# Designing a minibinder for a bacterial response regulator

The binder covers a surface of a bacterial DNA-binding response regulator made of two helices and the strand between them, where acidic side chains surround exposed nonpolar ones. Every structure and binding outcome here is computed, not measured.

Target sequence: MEKKKILVVEDTPELVYQYKIRLNAAGFEVHTAADGNKGLEMARSIYPDLILLDLMLPEVDGYRICRFIKFDKEFEHIPIIIVTARSLESDTELAMEAGADAYYVKPVNWQELLINMNDLISANERNTTKKQAESNKQG

Starting binder: MNFDELSEDARAVFLRFFQKYKTRPRVLAEARREFRRIVEENSDPAVRVRKGREAYDRIDRAQ

The two are predicted to dock like this:
Amino acid sequence: MEKKKILVVEDTPELVYQYKIRLNAAGFEVHTAADGNKGLEMARSIYPDLILLDLMLPEVDGYRICRFIKFDKEFEHIPIIIVTARSLESDTELAMEAGADAYYVKPVNWQELLINMNDLISANERNTTKKQAESNKQG
Amino acid sequence: MNFDELSEDARAVFLRFFQKYKTRPRVLAEARREFRRIVEENSDPAVRVRKGREAYDRIDRAQ
Repeated sequence: MEKKKILVVEDTPELVYQYKIRLNAAGFEVHTAADGNKGLEMARSIYPDLILLDLMLPEVDGYRICRFIKFDKEFEHIPIIIVTARSLESDTELAMEAGADAYYVKPVNWQELLINMNDLISANERNTTKKQAESNKQG
Repeated sequence: MNFDELSEDARAVFLRFFQKYKTRPRVLAEARREFRRIVEENSDPAVRVRKGREAYDRIDRAQ
């Protein structure tokens, strides 16, 4: 059985631990990165089915990571949910412009987050299948 | 979608919608699809804003 891969980009050890427990229990294969550069590297190498991304990271802010993923044709389809303590309207504007698929202010509602993660992953699977079928029809 | 290519007014229409529905990715995904279609079909910034507002109102009412 092939588990869906979740990349969590978060530098707070206590929250990383909570992500691992809850996401593993939900049947996901969890990968973690504690800074933005490592997160971007891992996004490209493991090709996750979804990314959970904090904005407040060492070295590179999360908006830039989100933009690098979403503005790259090879990876732009990967859903990105921002989960962060930042709550100003200007923060959400930057997240929108960077292409984020959703934006949560900590603390997270785990049930709501898991439902939305599954919805985004399922929608992405349908789009990938449709794209594959269309490619197979070209002659 | 590249928001840098949109007028200030068009960005504001989508931003208001994003802020309202930021934890509802299904709603945001529908809104992004509609807005992308509108941008692709229309080059006039005023038409983009008007049609964006109309799509936004339809999606909002459906919630």

The binder has 63 residues, so every higher residue number here belongs to the target. Each design is compared with the baseline, the best design so far.

## The two binder helices and their connecting loop

Judge the L15Y+P25A variant: does binding to the target drop? Prediction: yes, it drops steeply, and no reliable complex emerges. L15 in helix 1 rests against target E93 and M96, while P25 in helix 2 meets A102, N116 and L120. Tyrosine may crowd the first site, or alanine may underfill the second.

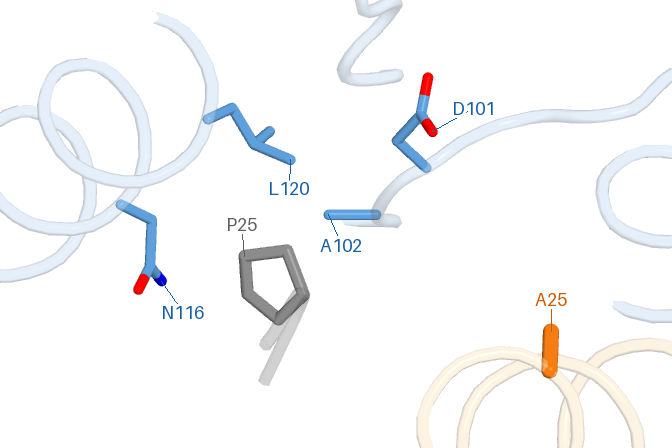
P25A, laid onto the baseline pose near D101, A102, N116 and L120, with the old side chain gray, the new one orange and target residues blue. Here and below, any dashes link polar atoms that lie close in one sampled model; the discussion ignores those that don't recur across predictions.

Is the interaction likely to be reinforced by F14L+K22M+R26L? Prediction: yes, likely reinforced, and this becomes the baseline. L14 keeps the contact with target M96. In the loop, M22 lets go of T92 but still touches Y103 and hydrogen-bonds to it, backbone to backbone. L26 stays against D119 without the salt bridge. Binder F18 gains A95, while Q19 loses E89. A less charged interface may be cheaper to bury, though no mutation can be credited alone.

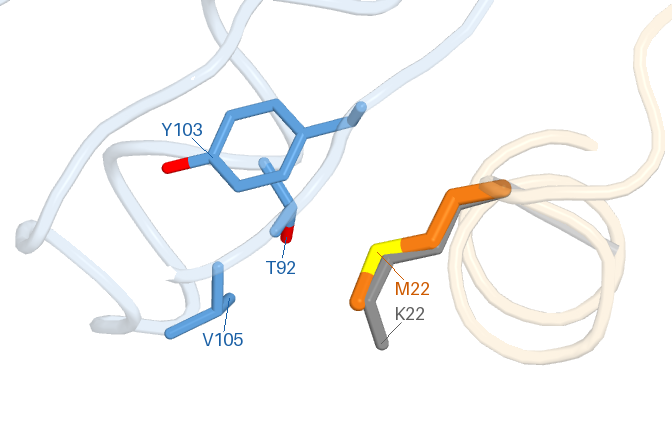
K22M beside target T92, Y103 and V105.

What is the verdict on L14Y+F18N: tighter, looser or the same binding? Prediction: much looser, with no dependable pose. F18 in helix 1 lies among target T92, A95, M96 and Y103. Small, polar asparagine probably cannot replace that ring, and tyrosine adds bulk beside M96.

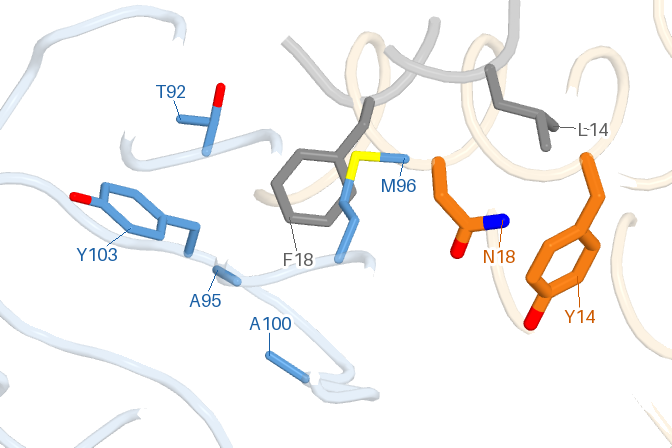
F18N and L14Y near target T92, A95, M96, A100 and Y103.

## The polar edges

Which bin takes Q19R+A29R: stronger binder, weaker binder or no change? Prediction: stronger binder, and both mutations carry forward. Q19 hydrogen-bonds to target T92. R19 keeps that bond and reaches E89, adding packing, a salt bridge and a hydrogen bond to its backbone. R29 in helix 2 pairs with D101, where alanine had no lasting contact. Binder R32 also gains G99 and the M96 backbone. Long, positive side chains plausibly suit this acidic rim.

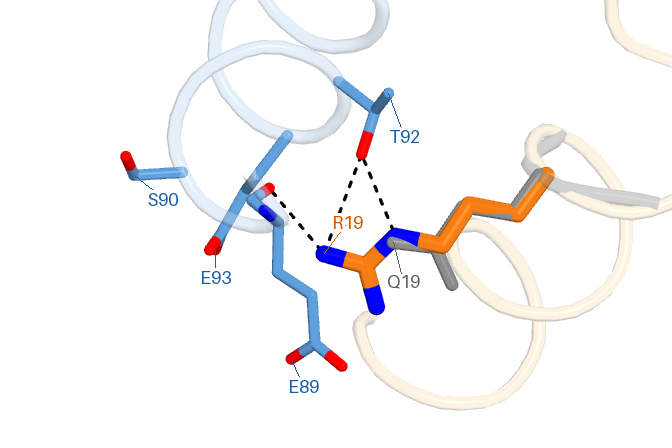
Q19R beside target E89, S90, T92 and E93.

Does binding drop with F18Y+T23N+R32L? Prediction: yes, sharply, leaving the binder's placement uncertain. Loop residue T23 touches target Y104 and hydrogen-bonds to E112 and, through a backbone bond, N116. R32 bonds to the backbone of M96 and A100, which a leucine side chain cannot do. Tyrosine also brings a hydroxyl into the largely nonpolar F18 site. Any of the three could be responsible.

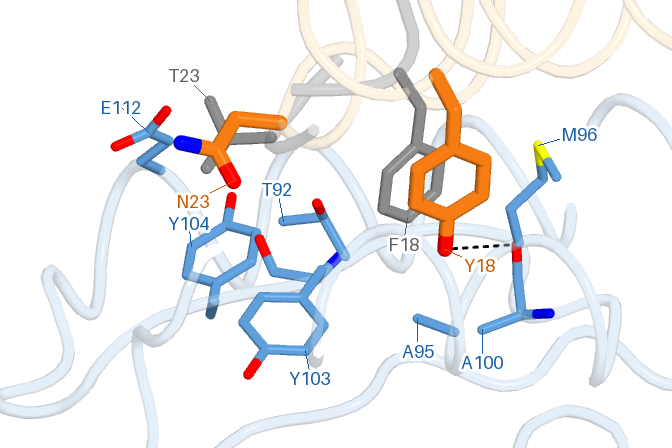
F18Y and T23N near target T92, A95, M96, A100, Y103, Y104 and E112.

Is R11H+M22D+P25Y+R32Y likely to reinforce the interaction? Prediction: no, it is likely badly undermined, and no convincing complex forms. R11 in helix 1 makes salt bridges with target E93 and E97, which the shorter, mostly neutral histidine would struggle to keep. Aspartate puts a charge beside Y103, and tyrosines displace both the compact P25 and the hydrogen-bonding R32.

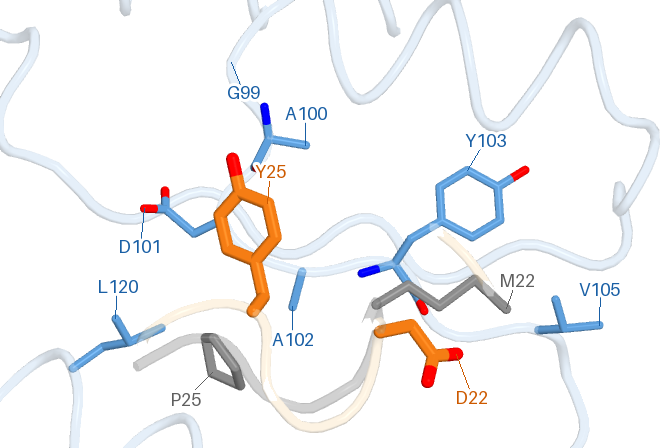
P25Y and M22D, laid onto the baseline pose near target G99, A100, D101, A102, Y103, V105 and L120.

## The face opposite the target's E89–E97 helix

Is binding tighter, looser or the same with L15R+M22H? Prediction: looser. H22 keeps the Y103 contacts and adds T92. R15 gains a salt bridge with target E97 but leaves M96, as do binder F3 and L14, while F18 loses T92. A further salt bridge, from R19 to E93, apparently cannot make up for the lost nonpolar cover.

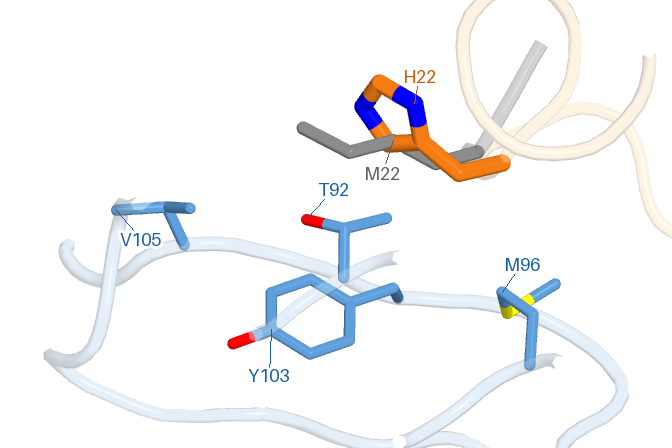
M22H beside target T92, M96, Y103 and V105.

Where does F3V+R11H+P25D+R32Y belong: stronger, weaker or unchanged? Prediction: a far weaker binder, without a trustworthy pose. Valine shrinks F3, which leans from the N-terminal loop onto target M96 and E97. Aspartate brings charge next to A102 and L120, and two bonding arginines go as well, so the cause cannot be singled out.

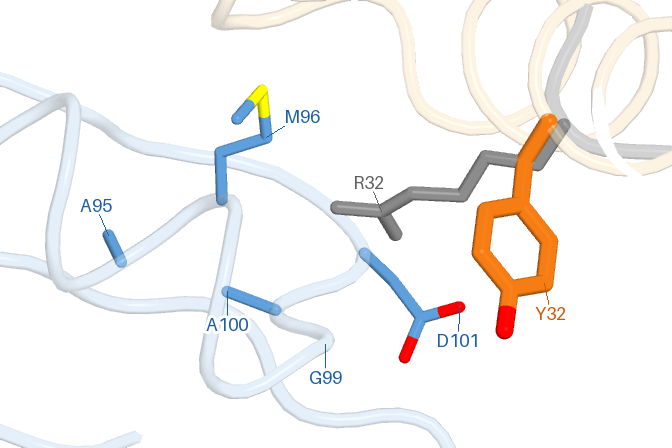
R32Y, laid onto the baseline pose near target A95, M96, G99, A100 and D101.

Judge F3I+R19V: does binding drop? Prediction: yes, it drops. I3 keeps target E97 but loses M96. V19 only grazes T92, and arginine's bonds to E89 and T92 vanish. A short, nonpolar side chain seems poorly suited to that polar edge.

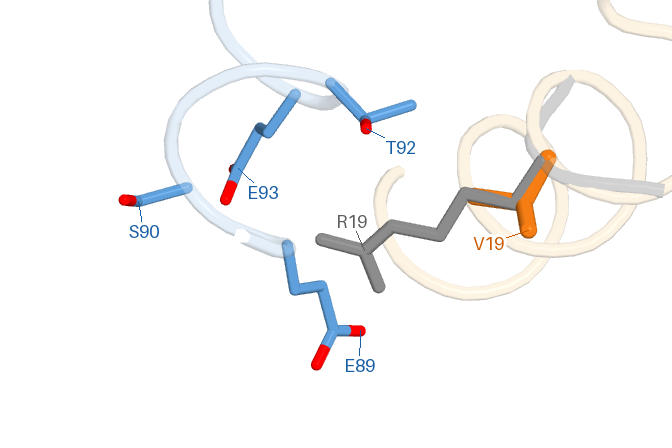
R19V beside target E89, S90, T92 and E93.

Is the interaction likely to be reinforced by L15K+R19K? Prediction: no, likely undermined. K15 retains target E93 and M96 and adds a salt bridge to E93, but K19 merely brushes E89. Charge alone seems insufficient at position 19, where arginine's branched tip can donate hydrogen bonds in several directions.

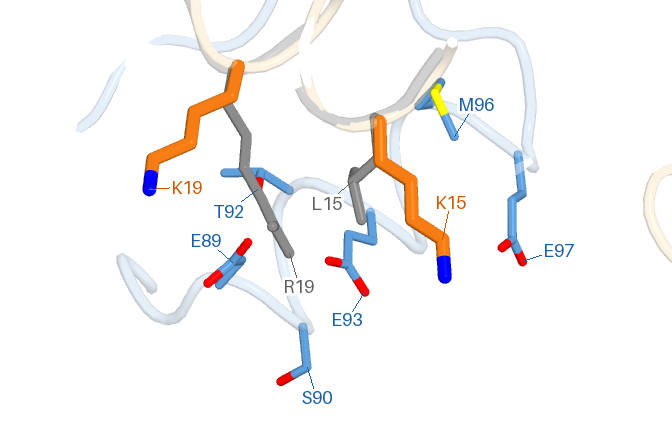
L15K and R19K near target E89, S90, T92, E93, M96 and E97.

What verdict does L15E+R19S+L26E earn? Prediction: much looser binding, with no settled pose. The glutamates would face target E93 and D119, so repulsion is a likely contributor. Serine is probably too short to replace R19's bonds.

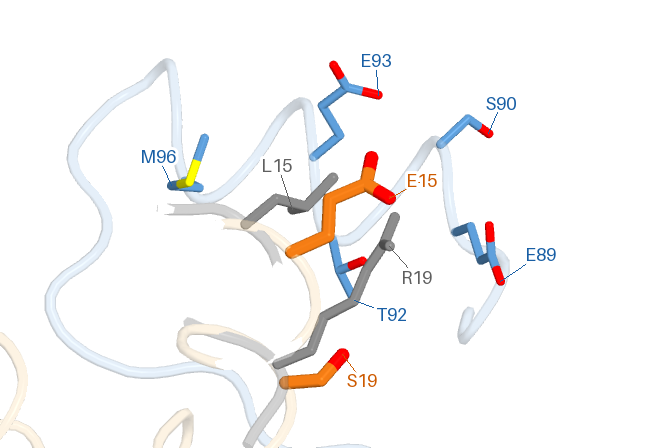
L15E and R19S, laid onto the baseline pose near target E89, S90, T92, E93 and M96.

Is L15V+F18L a stronger binder, a weaker one or no different? Prediction: far weaker, and the complex is no longer reliably modelled. Both side chains stay nonpolar but shrink, suggesting that the patch around target M96 needs size and shape as well as hydrophobicity.

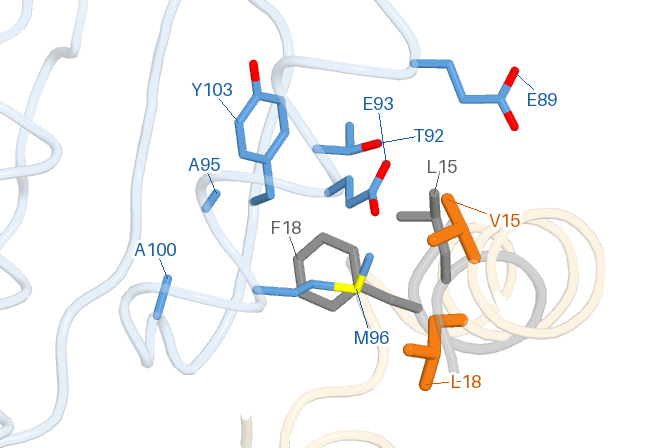
F18L and L15V near target E89, T92, E93, A95, M96, A100 and Y103.

## The periphery and the central patch

Does binding drop with R11L+M22R+L26M+R32Y? Prediction: yes, it drops. L11 trades two salt bridges for contact with target M96. R22 adds a hydrogen bond to the Y103 backbone, and M26 reaches L120 as well as D119. However, Y32 only skims M96 and A100, and binder R19 loses its hydrogen bonds to E89 and T92. The polar losses appear to outweigh the gains.

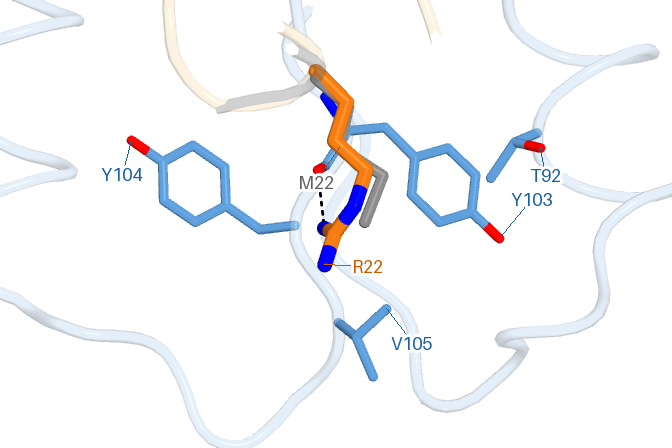
M22R beside target T92, Y103, Y104 and V105.

Is F3I+L28K likely to reinforce the interaction? Prediction: no, it is likely severely undermined, with no credible pose. F3I has already appeared in a design that kept its pose, which casts suspicion on L28K. Yet L28 in helix 2 hardly reaches target D101, so the contacts do not explain the result.

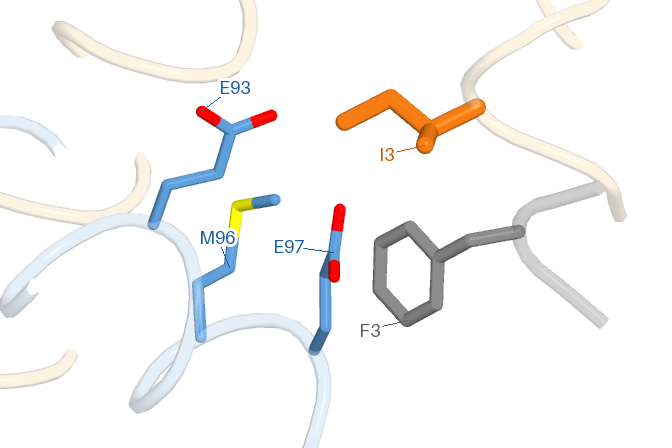
F3I, laid onto the baseline pose near target E93, M96 and E97.

Tighter, looser or the same: what does L15V+F18I give? Prediction: much looser binding, and an uncertain placement. Like leucine, isoleucine lacks the flat ring that spans target T92 to Y103. Both designs also carry L15V, however, so the blame cannot be divided.

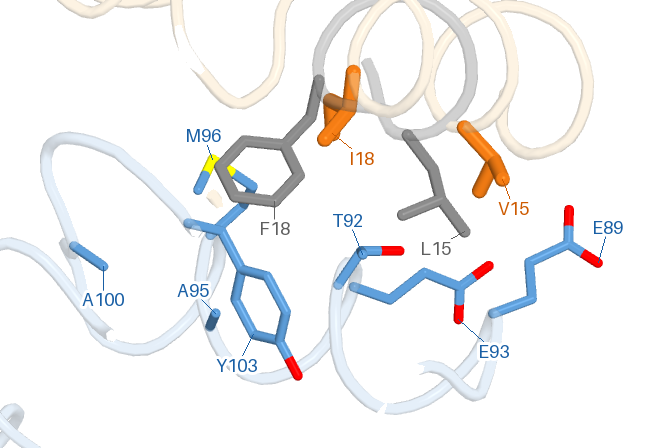
F18I and L15V near target E89, T92, E93, A95, M96, A100 and Y103.

Into which bin goes F3N+A10E+V27I+A31F: stronger, weaker or no change? Prediction: stronger binder, and the new baseline. N3 exchanges packing against target M96 and E97 for a hydrogen bond to E97. Positions 10, 27 and 31 have no lasting target contact before or after. Meanwhile, binder R19 loses its salt bridge, R32 loses M96 and G99, and D4 nears the like-charged E97. These contacts do not explain the gain, which might arise within the binder's own fold.

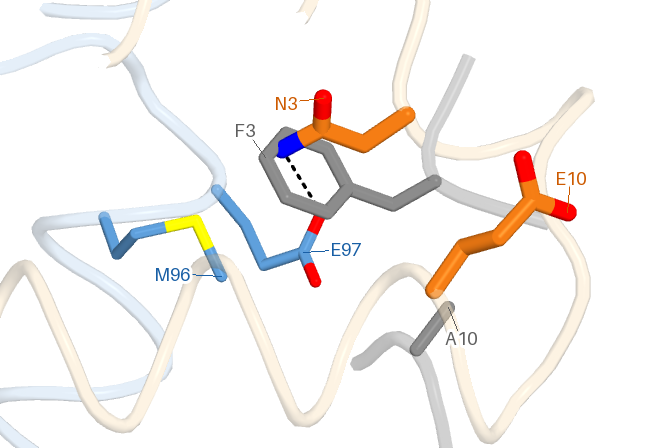
F3N and A10E, shown with target M96 and E97.

Judge N3Y+F18H+P25M: does binding drop? Prediction: yes, heavily, and no dependable complex remains. Tyrosine replaces the asparagine bonded to target E97, histidine makes the ring at 18 smaller and more polar, and flexible methionine replaces the rigid proline against A102, N116 and L120. Each could disturb the fit.

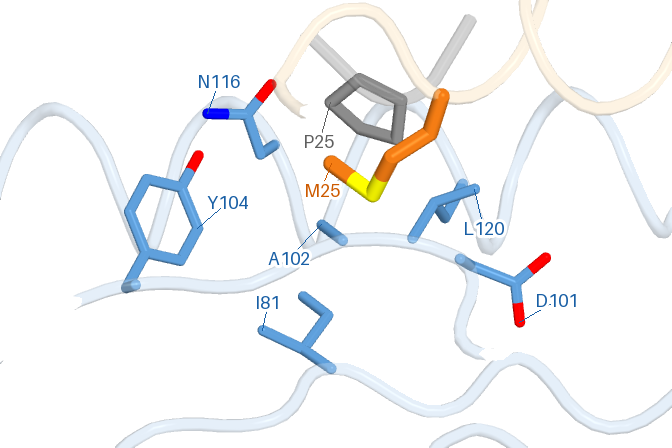
P25M near target I81, D101, A102, Y104, N116 and L120.

## What the target wants from a binder

The best design carries F3N+A10E+F14L+Q19R+K22M+R26L+V27I+A29R+A31F. It is predicted to bind far better than the start, with a confidently modelled interface.

Final binder: MNNDELSEDERAVLLRFFRKYMTRPLILREFRREFRRIVEENSDPAVRVRKGREAYDRIDRAQ

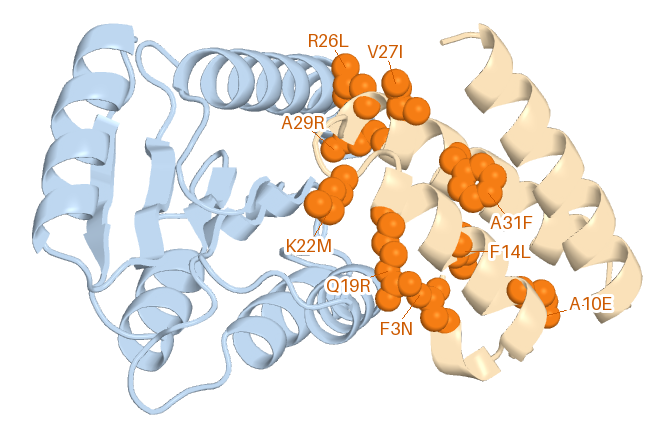
The final complex, with the target pale blue, the binder pale orange and side chains that differ from the start as orange spheres.

The predictions favor nonpolar cover for target M96 from binder L14, L15 and F18, with the phenylalanine also reaching T92, A95 and Y103, and a compact proline at 25 against A102, N116 and L120. Every design that replaces L15, F18 or P25 fares worse, though none changes one alone.

Around this core, they favor arginine at 11 for target E97, at 19 for E89 and T92, and at 32 for the A100 backbone. The binder's loop pairs backbones with Y103 at position 22, a bond that survives several side chains, while T23 bonds to E112 and N116. The best design also has a small polar residue at 3 and leucine at 26.

The predictions argue against acidic side chains facing target E93 or D119, against shrinking or adding polarity to the core, and against trading M96 packing at position 15 for a salt bridge.